User: The target is the bacterial ribonuclease VapC: MGLMLNTNVFIHSERSKSQIDFSPWEEYGDVYISAVTVSELLVGVHYADNESRRARRSAFVESILSKVPVLDFNTEVARVHAGLFASLSRQGMMIGAHDLIISATALVHNCAVLTENKNEFERVPGLETILFIKT

The starting minibinder is: SKYSQDPELARLARKLIDNPNVSPEDRDIVMLFYFEILFGYDEDEEEEVEELYQKFLKIYKKYNQ

Where do they meet?

Expert: Mainly where the binder's second helix lies against the target's helices. The target offers a largely nonpolar patch around Ile11, Leu41, Val43, Gly44, Tyr47, Phe60 and Val61, alongside Arg53, Arg56 and Arg57. Nothing here is measured: all structures and outcomes are computed predictions. Every mutation is in the binder, and each mutant is compared with the baseline, the best design so far.

User: Hypothetically, would Phe39Asp make binding worse or better?

Expert: Far worse, by prediction. Phe39 sits at the end of the second helix against target Leu41, Gly44, Arg57, Phe60 and Val61. With aspartate, no reliable complex emerges, probably because a small charged group cannot replace a ring in such greasy surroundings.

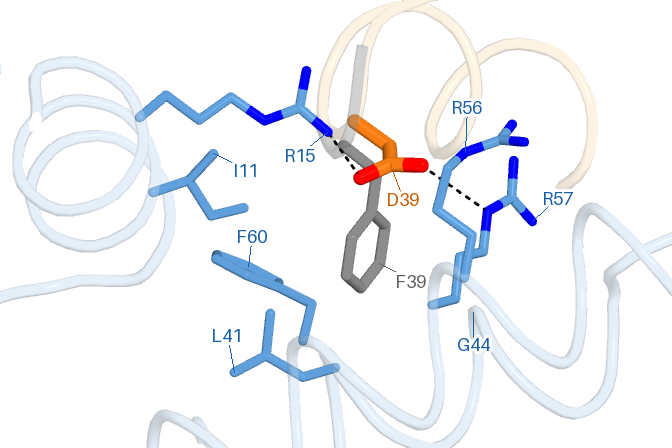
Phe39Asp near target Leu41, Arg57 and Phe60, with the old side chain gray, the new one orange and target residues blue. Here and below, any dashes link polar atoms that lie close in one sampled model; a bond that most other predictions lack is treated as absent in the text.

User: Might Gln5Ile with Phe35Tyr be expected to bind more poorly?

Expert: Yes, poorer binding is expected. Gln5, in the opening loop, hydrogen-bonds to target His12, which isoleucine only grazes. Phe35, in the second helix, rests on target Val43, Gly44 and Tyr47; tyrosine adds a hydrogen bond to the target's Glu40 backbone but loses Tyr47. Either loss could be responsible.

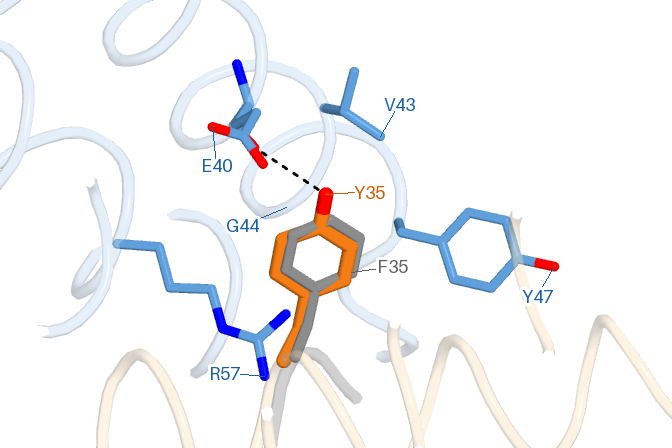
Phe35Tyr beside target Glu40, Val43, Gly44 and Tyr47.

User: Would Phe35Asp with Glu36Asp outcompete the baseline?

Expert: No, it is predicted to lose by a wide margin. Asp35 keeps only target Gly44 from the ring's former contacts, and the binder shifts. Asp36 retains glutamate's salt bridges to target Arg53 and Arg57, so the missing ring is the likelier cause.

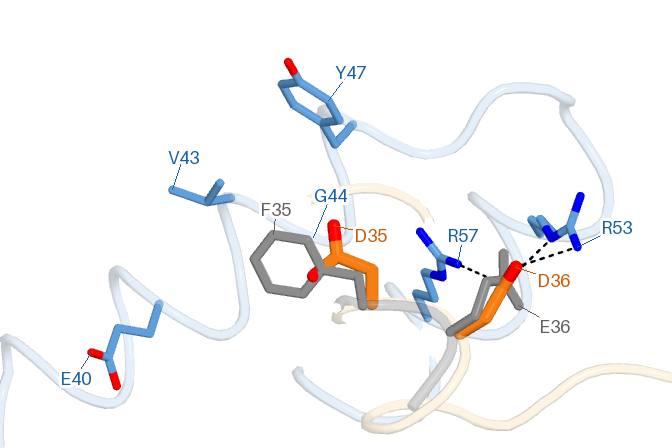
Phe35Asp and Glu36Asp with target Gly44, Tyr47, Arg53 and Arg57.

User: What happens to binding with Gln5Asn?

Expert: It is predicted to stay put. The shorter amide still touches and hydrogen-bonds to target His12. An added backbone hydrogen bond to target Lys134 brings no clear benefit, so Gln5 stays.

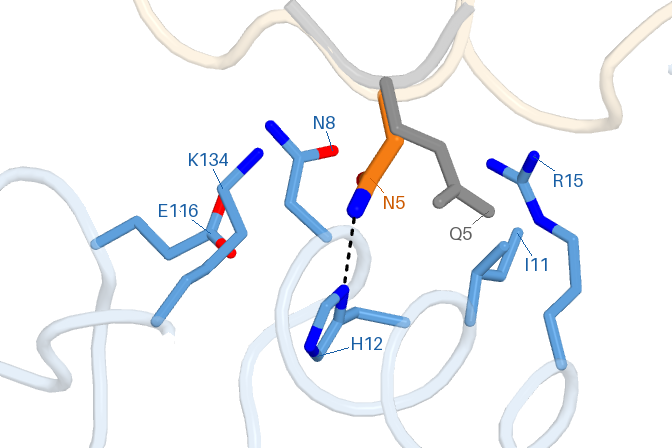
Gln5Asn near target His12 and Lys134.

User: If Glu36Leu, Leu38Ala and Glu48Ala were made, would you call the result a stronger or weaker binder?

Expert: Much weaker, as modelled, with no dependable placement on the target. The mutations remove Glu36's salt bridges, the bridge from third-helix Glu48 to target Arg53, and most of Leu38, which lies against target Thr7, Asn8 and Ile11. Their separate costs are unknown.

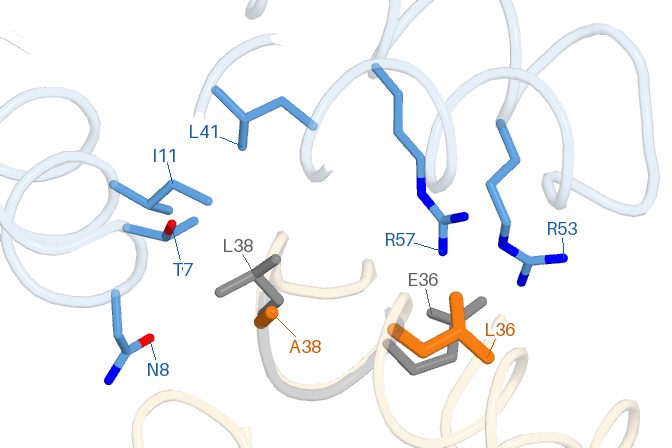
Leu38Ala and Glu36Leu, laid onto the baseline's pose, near target Thr7, Ile11, Arg53 and Arg57.

User: Would Arg14His, Glu36Trp and Leu38Gln hypothetically make binding worse or better?

Expert: Far worse, the prediction says, and the binding arrangement is uncertain. Arg14, in the first helix, only brushes target Glu40 and His98. The likelier problems are that tryptophan cannot form salt bridges with the target's arginines and that glutamine puts a polar group beside target Ile11.

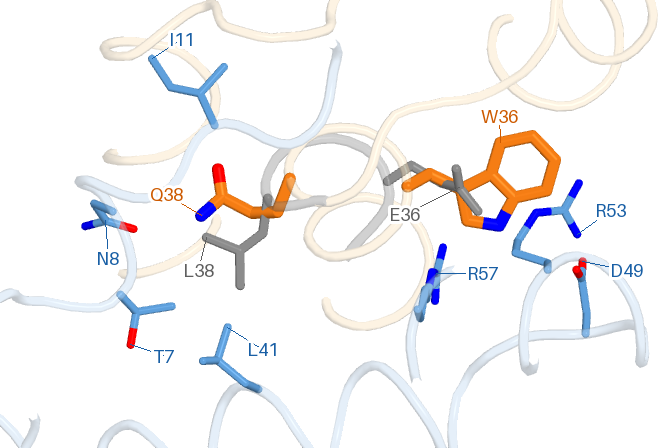
Leu38Gln and Glu36Trp with target Ile11, Leu41, Arg53 and Arg57.

User: Might Arg14Asn with Leu32Val bind more poorly?

Expert: Yes, that is the prediction. Asn14 makes no lasting contact. Leu32, in the second helix, leans on target Tyr47, which the shorter valine scarcely reaches, and binder Asp28 loses its hydrogen bond to that tyrosine. A looser hold on Tyr47 may explain the decline.

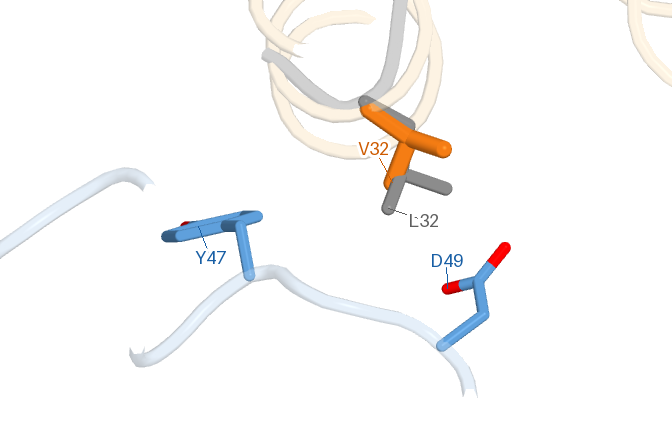
Leu32Val beside target Tyr47 and Asp49.

User: Would Arg11Asn outcompete the baseline?

Expert: Plausibly not; the predictions look evenly matched. Both side chains at this first-helix position only skim target Asn117, so little seems to be at stake. Arg11 stays.

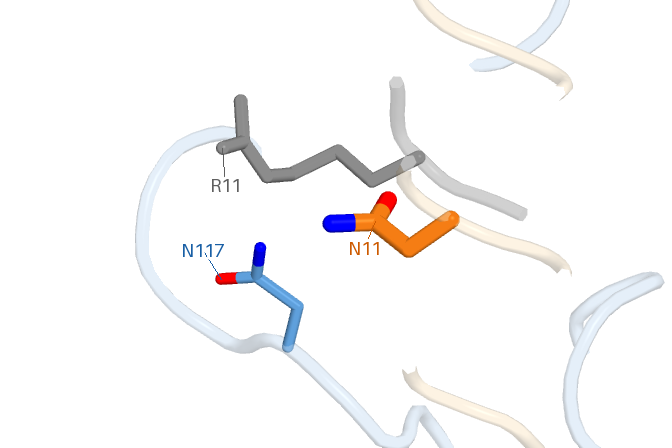
Arg11Asn near target Asn117.

User: What happens to binding with Asp28Asn, Glu36Pro and Leu38Val?

Expert: It likely falls sharply, according to the prediction. Asn28 keeps the hydrogen bond to target Tyr47, but Pro36 loses the salt bridges, Val38 holds only target Ile11, and the binder moves. Proline may also distort the second helix.

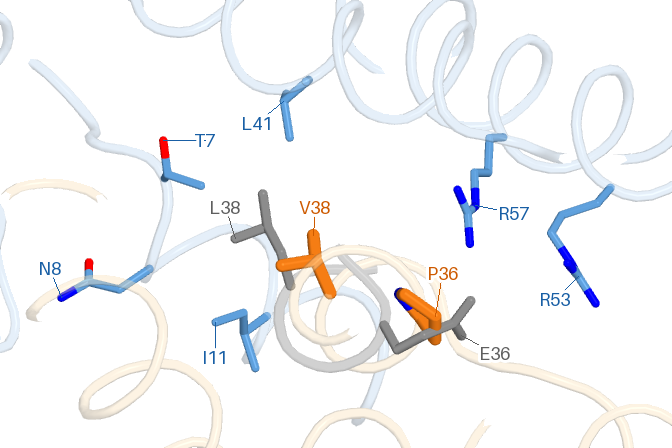
Leu38Val and Glu36Pro with target Ile11, Arg53 and Arg57.

User: With Glu36Asp and Gly40Tyr, would you call the binder stronger or weaker?

Expert: Weaker, by prediction. Asp36 keeps its salt bridges, though it lies near the like-charged target Asp49. Loop residue Gly40 has no stable contact, whereas tyrosine reaches target Ile11, Gly44, Arg57 and Phe60 and hydrogen-bonds to the Leu41 backbone. However, the binder shifts, Leu32 slips off target Tyr47, and Asp28 loses its hydrogen bond there. The new ring may gain its contacts at the expense of existing ones.

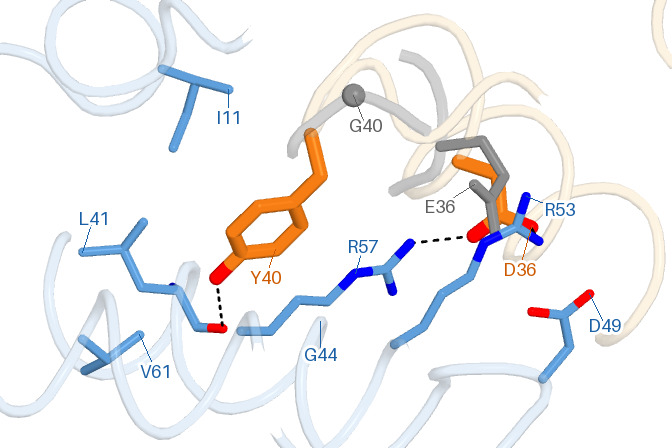
Gly40Tyr and Glu36Asp with target Ile11, Leu41, Arg53 and Arg57.

User: Hypothetically, would Leu38Phe make binding worse or better?

Expert: Better, as computed. Leucine touches target Thr7, Asn8 and Ile11; phenylalanine keeps Thr7 and Ile11 and extends to Phe10 and Leu41. The larger ring probably fills this nonpolar recess more fully. Binder Gln5 also gains hydrogen bonds to the target backbone at Ile11 and Ser13. Phe38 joins the baseline.

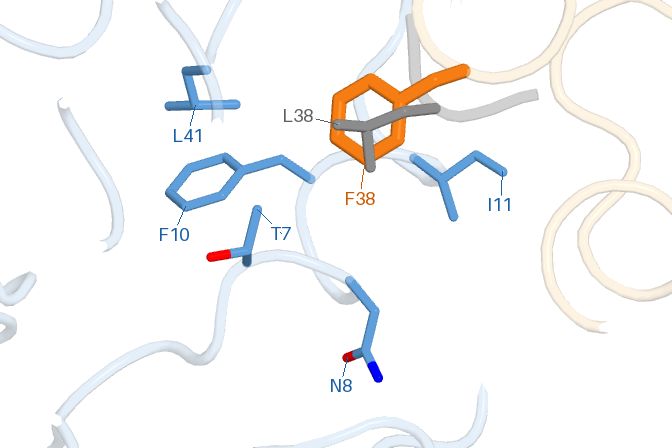
Leu38Phe among target Thr7, Phe10, Ile11 and Leu41.

User: Might Asp6Ile with Glu36Trp be expected to bind more poorly?

Expert: Yes, much poorer binding is expected. Asp6, in the opening loop, hardly meets target Ile11, and isoleucine makes no regular contact. Trp36 rests on target Arg53 but forms no salt bridges, and Gln5 loses its new hydrogen bonds. Removing the acid at 36 is a plausible cause, though the loop change may contribute.

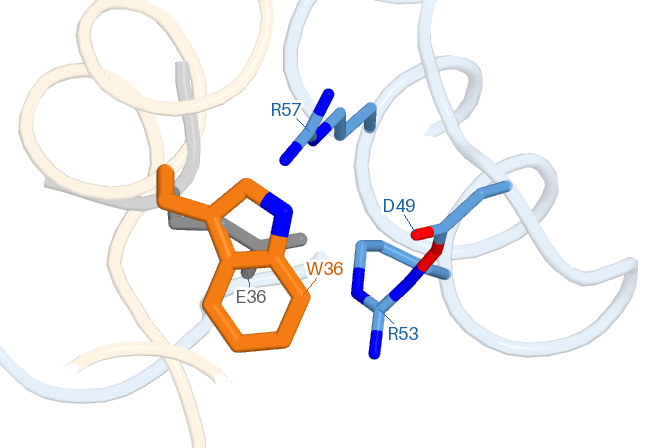
Glu36Trp beside target Asp49, Arg53 and Arg57.

User: Would Ala10Val, Met31Leu and Glu45Arg outcompete the baseline?

Expert: No, the mutant is predicted to lose badly. First-helix Val10 gains contact with target Ile11, and second-helix Leu31 sits on target Tyr47 as methionine does. But third-helix Glu45 bridges to target Arg53 and Arg56, whereas Arg45 pairs with target Asp49 and puts positive charge beside Arg53. The binder shifts, and repulsion is the natural suspect.

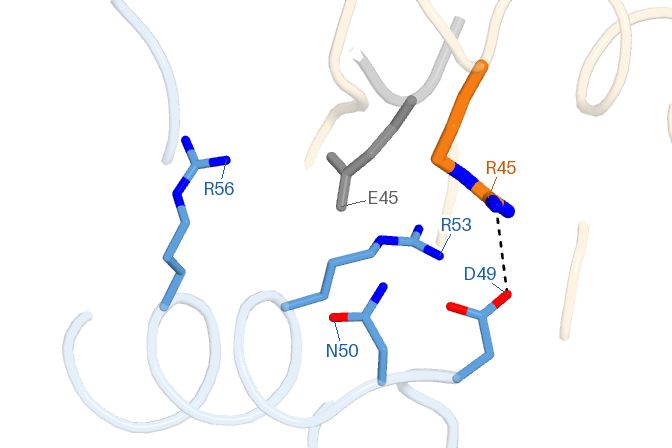
Glu45Arg near target Asp49, Arg53 and Arg56.

User: What happens to binding with Gln5Gly and Pro7Leu?

Expert: Predicted binding goes up. Gly5 gives up glutamine's hydrogen bonds, while Leu7, in the first helix, lies against target Ile11 and Glu116 where proline touched His12. Phe38 gains a backbone hydrogen bond with target His12, although binder Tyr41 and Asp42 lose their links to target Arg15. Better nonpolar contact or a more flexible loop could explain the gain. Both mutations enter the baseline.

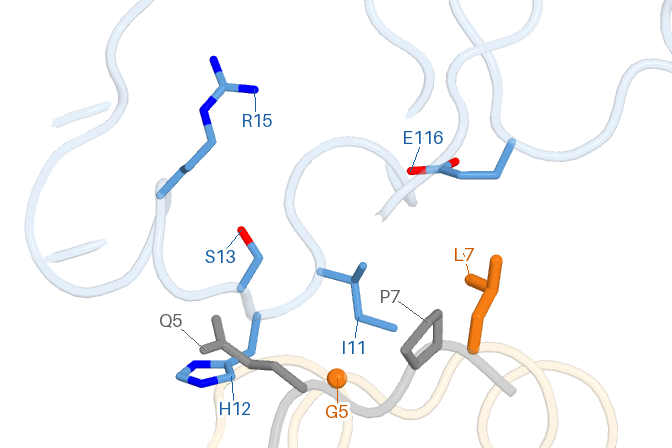
Gln5Gly and Pro7Leu near target Ile11, His12 and Glu116.

User: If Phe38Ala and Glu45Val were made, would the binder be stronger or weaker?

Expert: Weaker, in the prediction. Ala38 keeps only target Ile11 from the ring's contacts, and Val45 cannot bridge to target Arg53 or Arg56. The binder shifts, and its loop residue Asp42 loses a salt bridge to Arg56. Both lost packing and lost charge could matter.

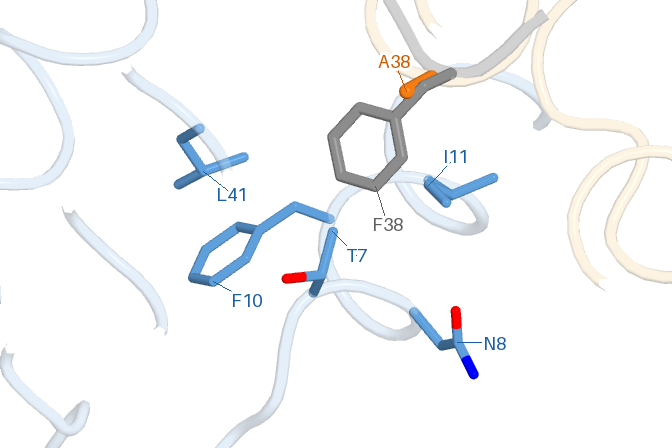
Phe38Ala among target Thr7, Phe10, Ile11 and Leu41.

User: Would Glu36Met with Glu45Arg hypothetically make binding worse or better?

Expert: Far worse, by prediction, with no convincing complex. Both glutamates pair with the target's arginine cluster. Neutralizing one and reversing the other probably replaces much of that attraction with repulsion.

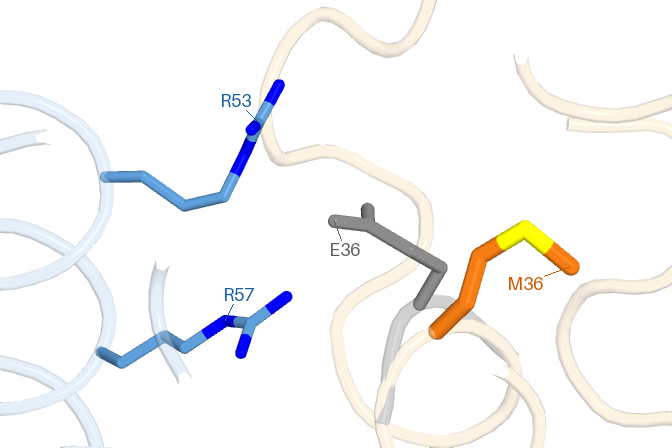
Glu36Met beside target Arg53 and Arg57.

User: Might Leu12Arg, Glu36Asp and Ile37Val be expected to bind more poorly?

Expert: No; the mutant is predicted to bind better. First-helix position 12 has no persistent target contact either way, and second-helix Val37 grazes target Ile11 and His12 just as isoleucine does. Asp36 keeps the bridges to target Arg53 and Arg57 and no longer lies close to Asp49, while binder Phe39 regains target Leu41. Less repulsion might help, but Asp36 also appears in two losing mutants, once near Asp49, so the contacts do not settle the cause. All three mutations are kept.

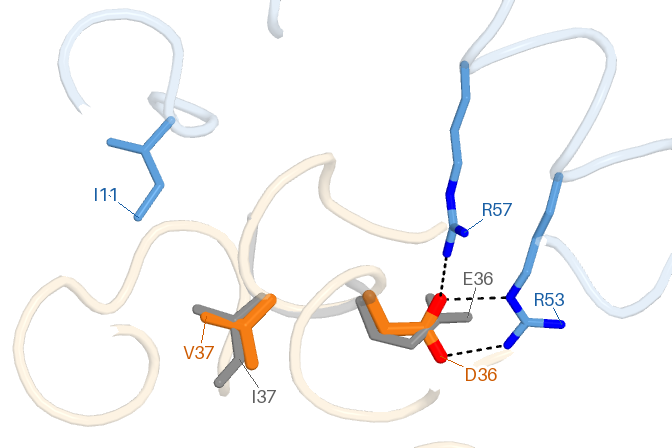
Glu36Asp and Ile37Val with target Ile11, Arg53 and Arg57.

User: Which design comes out best overall?

Expert: That last mutant, carrying Gln5Gly, Pro7Leu, Leu12Arg, Glu36Asp, Ile37Val and Leu38Phe. It has a confidently modelled interface and is predicted to bind far better than the starting design.

Its sequence is: SKYSGDLELARRARKLIDNPNVSPEDRDIVMLFYFDVFFGYDEDEEEEVEELYQKFLKIYKKYNQ

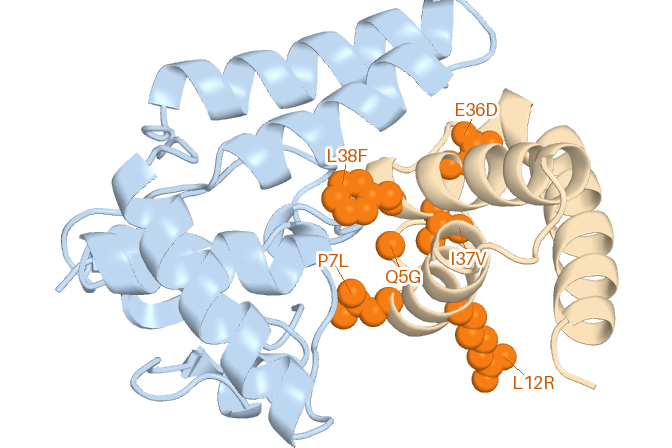
The final complex, with the target pale blue, the binder pale orange and side chains that differ from the start as orange spheres.

User: So what does this target want from a binder?

Expert: The predictions favor a helix presenting phenylalanines at 35, 38 and 39. Phe35 covers target Val43, Gly44 and Tyr47; Phe38 fills the recess by Phe10, Ile11 and Leu41; and Phe39 reaches Leu41, Phe60 and Val61. Positions 38 and 39 have the clearest evidence, since each is tested alone. Binder Asp28, Met31 and Leu32 surround target Tyr47, and Leu7 with Gly5 suits the edge near target Ile11.

They also favor acids facing target Arg53, Arg56 and Arg57: aspartate or glutamate at binder position 36, supported by Asp42, Glu45 and Glu48. Every mutant that removes the acid at 36 or 45 fares worse, though always with other changes present.

The predictions argue against small or charged replacements for the rings, positive charge at 45, shortening Leu32, and bulk at 40 that may pull the binder away from target Tyr47.